# Side-chain swaps in a minibinder against a DUF305 protein

The target was a DUF305 domain-containing protein from Actinomycetes.

Target sequence: MTALLLVGLLAACQQGPPPPPPPSPATTSQTGYGPTERAFVELAISTGEQAVKLVGLTGRDDLKRNRATELTELRKLLDAPYADNHAGHDMPGMPTDAEIALAATSEEARDQFVRAHLTESLEVLRSAKQAITHPPTAAVVELMERHRTEELAAG

Starting minibinder: MSRREELLERLREAFRKYEKYEWARRILREIEREPAALLLGYLIVGRPKKYGIDPEDAEEIAEIFRELLRE

Modelled complex:
């Protein structure tokens, strides 16, 4: 009497539409730090410098430390001396001079503008992440996204 | 016509119904001269409800911006 042991496992083949990652041979002229990365880094520095002014009015050391860390990492990505060619351009999520001035005289306005900066810049970072292909720049975008998520959870 | 010029023409056509908005007029004015205008436009259309953009238009416009950003 031979016992027939039947173990039938069906491997499910999942067909998603994953983008195949077959990179064409990349040339060095297409290595990934280009005009998009430069624009992001410069706009993010401008935004971060305004954010430091706003968060400097708070008692939240996490915000102050994180903005300082982000600016340090962004400046490491610069491929040329930073020129503030974007002064006066309102990147979504950037605190304005008018908002900072009001925040200096009203704790309620300050807290409202901090919350707006955190929520708006988080959405901007998620969108920018889709356009950034340079891995070191993308890593800074992800760092900033994590900071916003942690900052919103803490407050 | 170059690929870039073709993409810019498609962008202008898609933006026509949004020319009533200051943000749209500013972007169209600057996209040939300021590299950051392409990125800003892309970020704005990523938030269509805030800026009054039809979601179907936003998807089309975002793809045009993505292609321009690769140029």
């Amino acid at each position: 009497m031979t016992a027939l042991l039947l173990v039938g496992l069906l491997a499910a083949c999942q067909q998603g539409p994953p983008p195949p990652p077959p990179p064409s041979p990349a040339t060095t002229s297409q290595t990934g730090y280009g005009p998009t990365e430069r624009a992001f880094v410069e706009l993010a520095i401008s935004t971060g410098e305004q954010a430091v002014k706003l968060v400097g009015l708070t008692g939240r050391d996490d915000l102050k430390r994180n903005r300082a860390t982000e600016l340090t990492e962004l400046r490491k990505l610069l491929d040329a001396p930073y020129a503030d060619n974007h002064a006066g351009h309102d990147m979504p999520g950037m605190p304005t001079d008018a908002e900072i001035a009001l925040a200096a005289t009203s704790e309620e306005a300050r807290d409202q503008f901090v919350r707006a900066h955190l929520t708006e810049s988080l959405e901007v970072l998620r969108s920018a992440k889709q356009a950034i292909t340079h891995p070191p720049t993308a890593a800074v975008v992800e760092l900033m996204e994590r900071h916003r998520t942690e900052e919103l959870a803490a407050g | 016509m170059s690929r870039r010029e073709e993409l810019l023409e498609r962008l202008r056509e898609a933006f026509r119904k949004y020319e009533k908005y200051e943000w749209a007029r500013r972007i169209l004015r600057e996209i040939e001269r300021e590299p950051a205008a392409l990125l800003l436009g892309y970020l704005i259309v990523g938030r269509p409800k805030k800026y009054g953009i039809d979601p179907e238009d936003a998807e089309e416009i975002a793809e045009i911006f993505r292609e321009l950003l690769r140029e």

All structures and binding effects here are computed predictions, and experiments might show otherwise.

## Helix 3 and the target surface beneath it

The first trial made the swap L40→E in binder helix 3, where the leucine had rested against target M91. The predicted effect was weaker binding. No reliable pose emerged, but a carboxylate was probably a poor partner for a greasy methionine. The starting design remained the template, the best so far and the basis for the next swap.

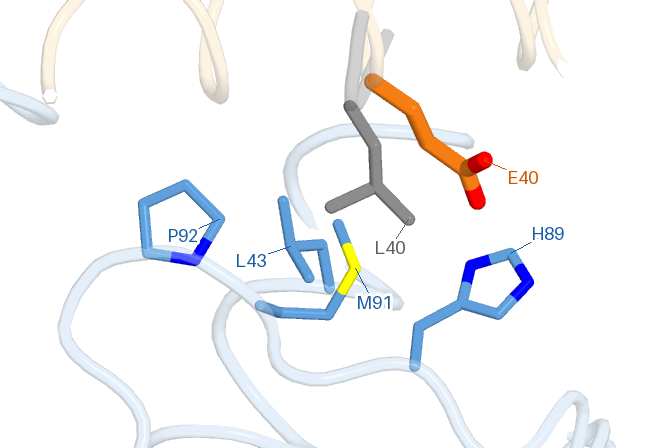
Binder L40→E, with the old side chain in gray, the new one in orange, and target L43, H89, M91 and P92 in blue. The close-ups each come from a single predicted structure, whose polar contacts are dashed; some don't hold up in repeat predictions, and the text doesn't count them.

Binder L43, a turn further along, lay against V124, S127 and A128 of a target helix, and the second trial tried L43→V. Honestly, the mutant looked like a step backward in the prediction. It could not be placed with confidence. Valine is shorter and less comfortable in a helix, so it may have failed to span that patch.

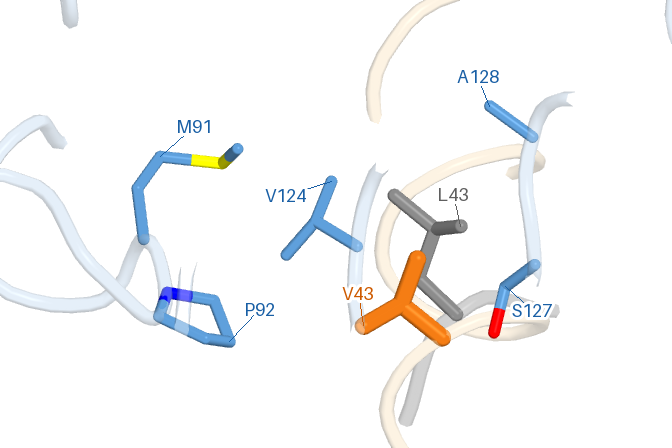
Binder L43→V beside target M91, V124, S127 and A128.

The third trial paired L39→Y with L40→I in helix 3. Binder L39 had covered target A39 and F40, while its neighbour met target M91. Predicted affinity for the variant fell sharply. With no dependable pose, neither swap could be singled out, though a bulky ring and a side chain branching near the backbone could each have spoiled the fit.

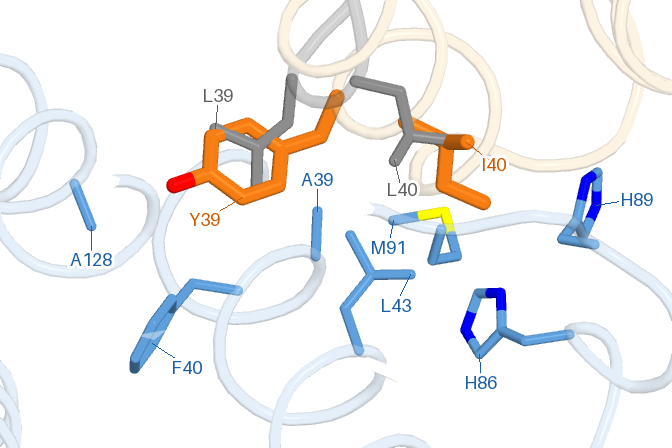
Binder L39→Y and L40→I near target A39, F40, L43 and M91.

Next came E13→K, at a helix 1 position with no lasting target contact, and A36→S, at a helix 3 alanine that touched the target's L43. The substitutions reduced modelled affinity. The serine hydrogen-bonded to target H86 instead, perhaps a poor trade for nonpolar packing, although the charge reversal in helix 1 may also have mattered.

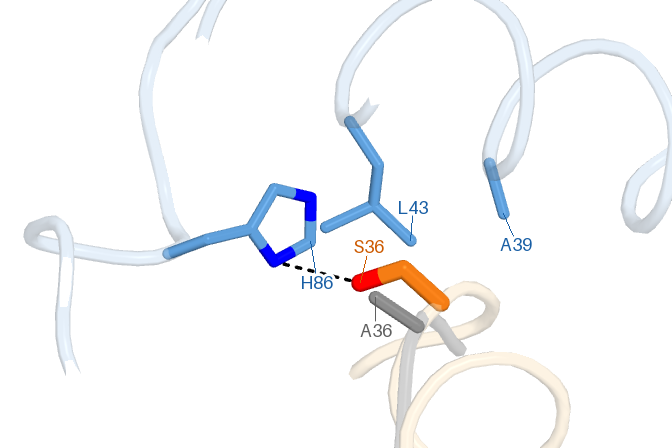
Binder A36→S with target A39, L43 and H86.

The fifth trial returned to the binder leucine over target M91 with L40→Y. The likely effect, as computed, was looser binding, and the pose was again uncertain. Since glutamate and tyrosine had both lost here as single swaps, the site seemed to prefer a medium-sized, fully nonpolar side chain. The template was still the starting design.

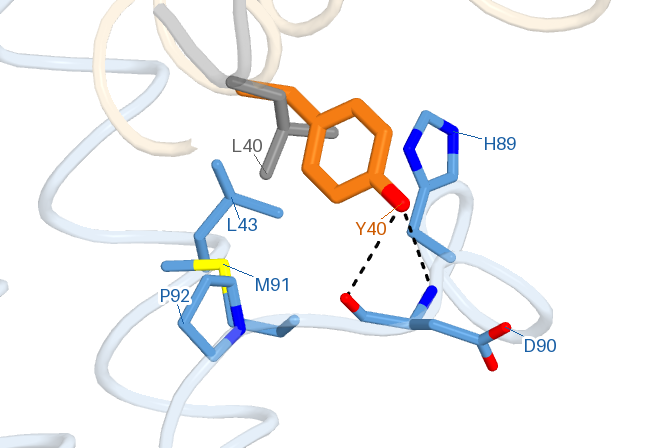
Binder L40→Y near target H89, D90, M91 and P92.

## The loop after helix 3, and helix 4

Binder R47, in the loop after helix 3, formed a salt bridge with target E120, and the sixth trial made R47→Q. This mutant looked like a large improvement in predicted binding and became the template. Glutamine lay against target P92, E120 and E123 and hydrogen-bonded to the E120 backbone. Elsewhere, binder E30 gained a hydrogen bond to target H89, binder Y51 gained one to target D90, and binder L43 picked up target M91 while leaving S127. An exposed salt bridge often earns little, because water already satisfies both charges, and the shorter neutral residue may have let the loop seat better.

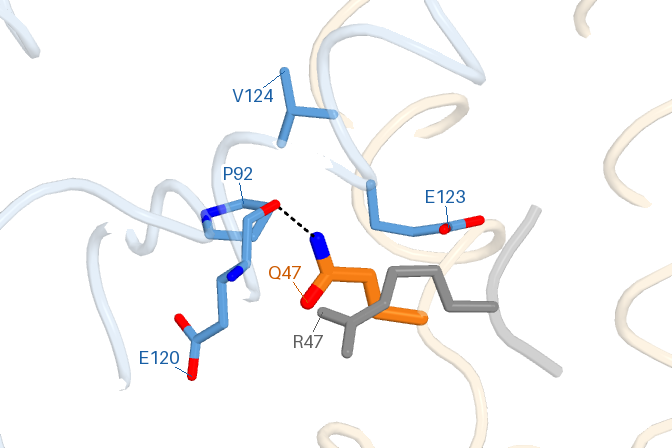
Binder R47→Q among target P92, E120, E123 and V124.

In the same binder loop, Y51 now leaned on target D90 and P92 as well as hydrogen-bonding to D90. The seventh trial made Y51→W. Predicted affinity dropped steeply, and the swap was discarded. Tryptophan only grazed target P92, binder R26 lost target G88, and binder L43 lost target M91. The larger ring lacks tyrosine's hydroxyl and probably could not sit the same way against the target loop.

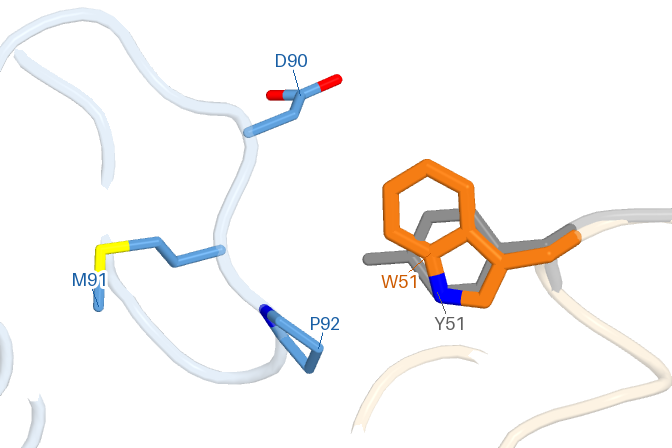
Binder Y51→W beside target D90, M91 and P92.

The eighth trial made I64→L in helix 4, where the isoleucine had no persistent target contact. The substitution was about neutral for computed affinity and was not kept. Leucine also stayed off the target, and although binder R26 slipped away from target G88, a conservative change outside the interface apparently mattered little.

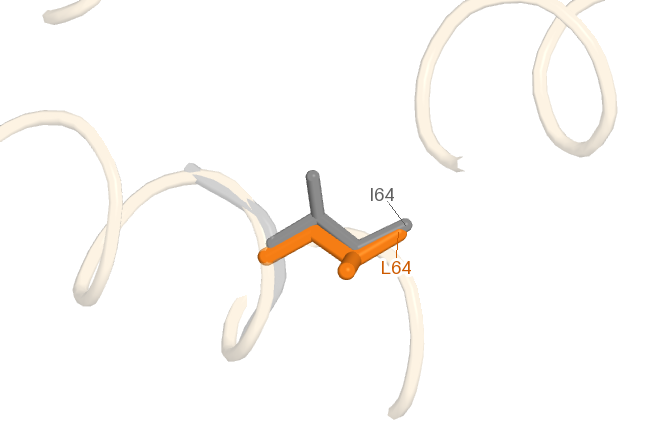
Binder I64→L, with no target residue close enough to draw.

## Helix 3 and the stretch leading into it

The ninth trial combined E30→G in helix 2 with L43→F in helix 3. The glutamate had hydrogen-bonded to target H89, and the leucine had touched target M91, V124 and A128. The predicted effect was stronger binding, and both swaps entered the template. Glycine made no regular contact and binder R26 lost target G88, but phenylalanine kept the leucine's partners and added target F40 and S127. The ring plausibly filled the hollow between the target's helices and loop more completely, though neither swap was tried alone.

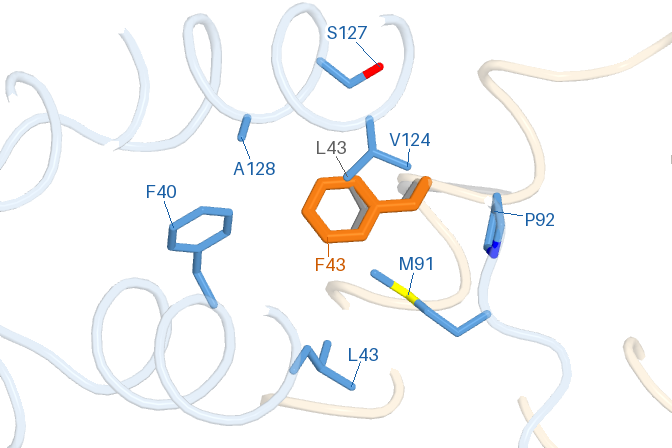
Binder L43→F amid target F40, M91, V124, S127 and A128.

Binder P35, at the start of helix 3, sat against the target's own P35, and the tenth trial made P35→V. Frankly, the modelled mutant looked like a long step backward. It gave no trustworthy pose to inspect. Proline suits the first turn of a helix, so valine may have disturbed both the local backbone and the ring-to-ring contact.

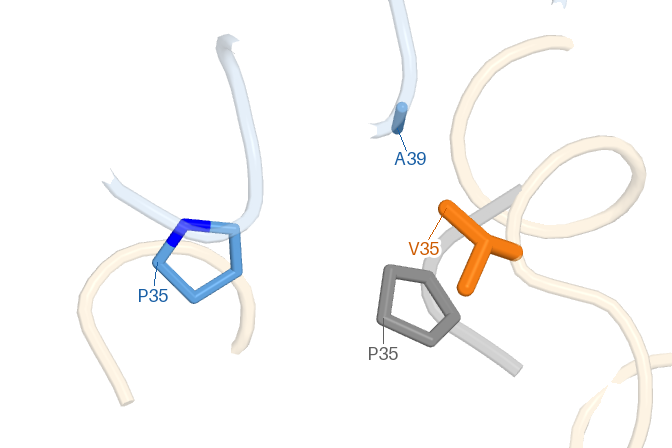
Binder P35→V opposite target P35 and A39.

The eleventh trial joined L8→F in helix 1 to E34→D in the loop before helix 3, neither position being in steady touch with the target. Predicted affinity stayed about the same, and the template was unchanged. The new residues did not engage the target either. Binder F43 lost its packing with target F40, and binder Y51 its packing with target D90, suggesting that those particular contacts were dispensable.

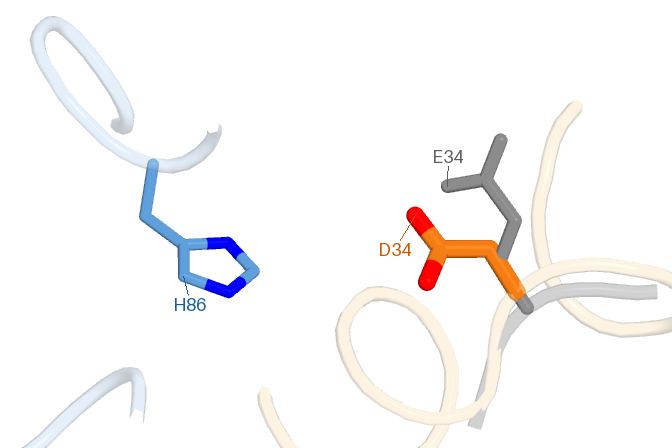
Binder E34→D near target H86.

## Positions 43 and 47, and the helix 4 edge

The twelfth trial made Q47→K and L69→S. The loop glutamine had contacted target P92, E120 and E123, while the helix 4 leucine had met target T36 through packing and a backbone hydrogen bond. The substitutions greatly reduced predicted affinity. The binder shifted, with lysine forming a salt bridge to target E123 and serine only brushing target S24. Binder W23 and A36 picked up target D90 and A39, respectively, but binder Y42 lost its hydrogen bond to target S127 and its packing with A131, and binder F43 left target F40. The restored charge, the missing leucine or both could have been responsible.

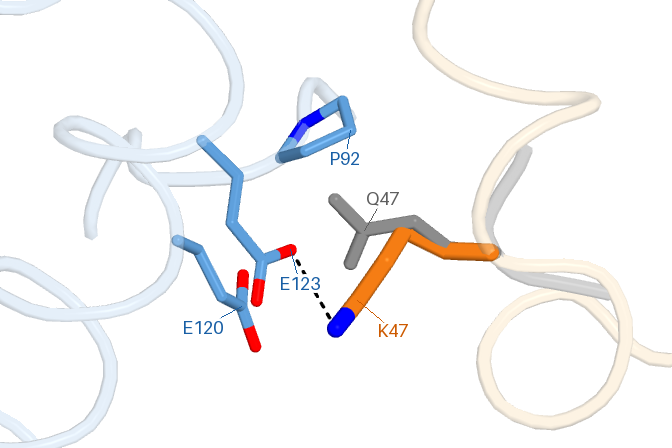
Binder Q47→K near target P92, E120 and E123, with the old binder laid onto the new pose.

The thirteenth trial changed the same glutamine with Q47→R and added L28→F, at a helix 2 position without stable target contact. The expected effect was much weaker binding, so the template stood. Arginine regained its salt bridge to target E120 but gave up P92, E123 and the backbone hydrogen bond. Binder F43 and K50 lost packing with target F40 and E120, respectively, and F28 stayed off the target. This fitted the earlier preference for glutamine, although the new ring could also have strained the binder's fold.

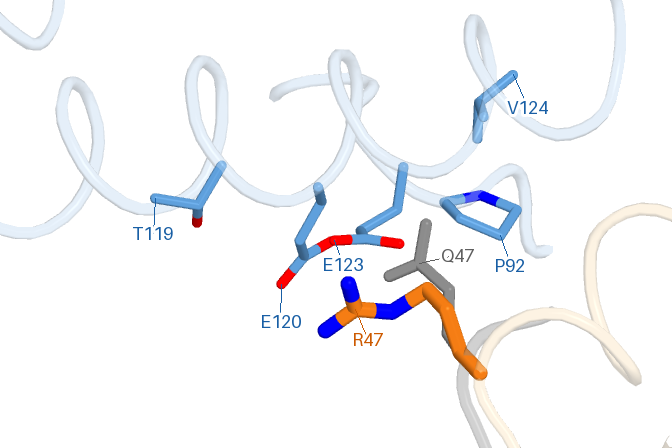
Binder Q47→R with target P92, E120, E123 and V124.

The fourteenth trial made F43→Q, replacing the binder ring nestled among target F40, M91, V124, S127 and A128. Honestly, this mutant looked far worse in the prediction, and it was dropped. Glutamine touched only target V124. Binder Y42 also lost its hydrogen bond to target S127 and its contact with A131, and binder L69 stopped packing against target T36. A large hydrophobic group here seemed to hold the neighbouring contacts in place.

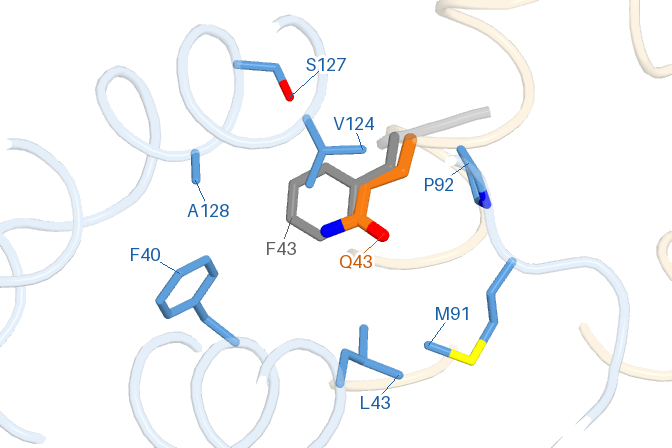
Binder F43→Q amid target F40, M91, V124, S127 and A128.

The fifteenth trial repeated I64→L on the newer template, where this helix 4 residue still lay off the interface. Predicted affinity was essentially unchanged, and the swap was not carried forward. Leucine found no target partner, and the loss of binder Y51's packing with target D90 again seemed to cost little.

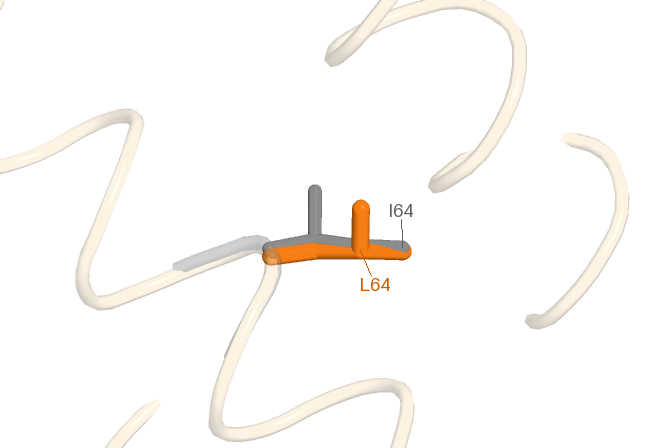
Binder I64→L, with no target residue within drawing distance.

The sixteenth trial made Q47→M, at the glutamine beside target P92, E120 and E123, together with R66→M, at a helix 4 arginine hydrogen-bonded to target Q130. The substitutions were roughly neutral for modelled affinity and were not kept. Binder M47 retained the glutamine's packing without its hydrogen bond, and M66 lay against target Q130 and A131. Binder Y42 lost its hydrogen bond to target S127, and binder F43 its contact with target F40. Uncharged packing may therefore have mattered more at position 47 than the hydrogen bond, unless the two swaps offset each other.

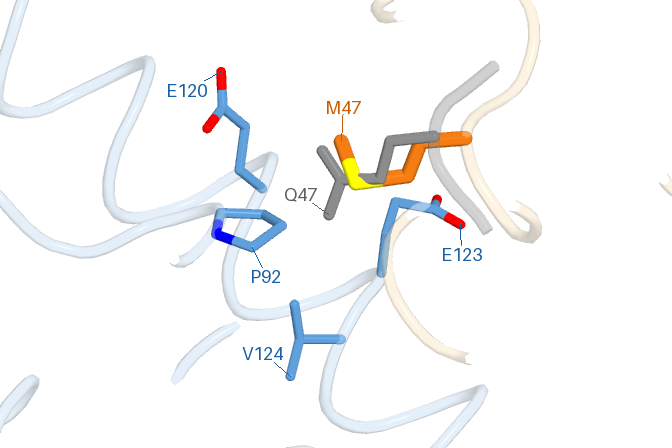
Binder Q47→M beside target P92, E120, E123 and V124.

## The whole interface

The best design came from the ninth trial and carried E30→G, L43→F and R47→Q. It was predicted to bind far better than the starting design, with a confidently modelled interface.

Final minibinder: MSRREELLERLREAFRKYEKYEWARRILRGIEREPAALLLGYFIVGQPKKYGIDPEDAEEIAEIFRELLRE

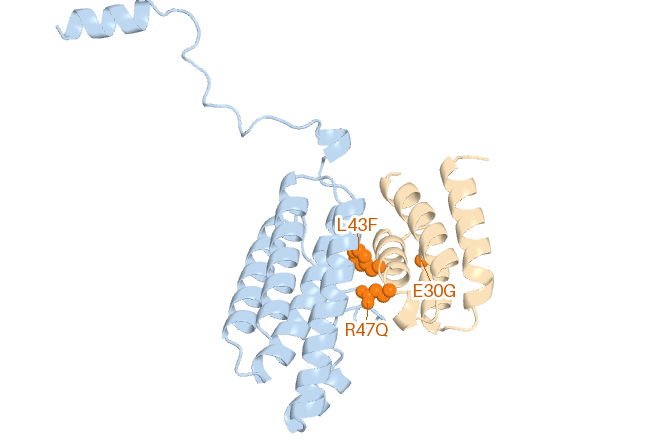
The final complex, with the target in pale blue, the binder in pale orange, and side chains that differ from the start as orange spheres.

The predictions favored a hydrophobic face on binder helix 3, built around a large nonpolar residue at position 43 reaching target M91, V124 and A128. Phenylalanine served in the best design, where it arrived together with G30. Along that face, the predictions favored keeping proline at 35 against target P35 and leucine at 40 against target M91. Paired swaps gave less certain support for alanine at 36, leucine at 39, and leucine at 69 over target T36.

In the binder loop, the predictions favored an uncharged residue at 47, glutamine or possibly methionine, lying along target P92, E120 and E123, and tyrosine at 51 beside target D90 and P92. Binder Y42 and K50 also contacted the target but were never varied.

The choices predicted to weaken binding, and so the ones to avoid, were a smaller or polar residue at binder position 43, glutamate or tyrosine at 40, valine at 35, tryptophan at 51, and a positive charge at 47, however inviting the target's nearby glutamates looked.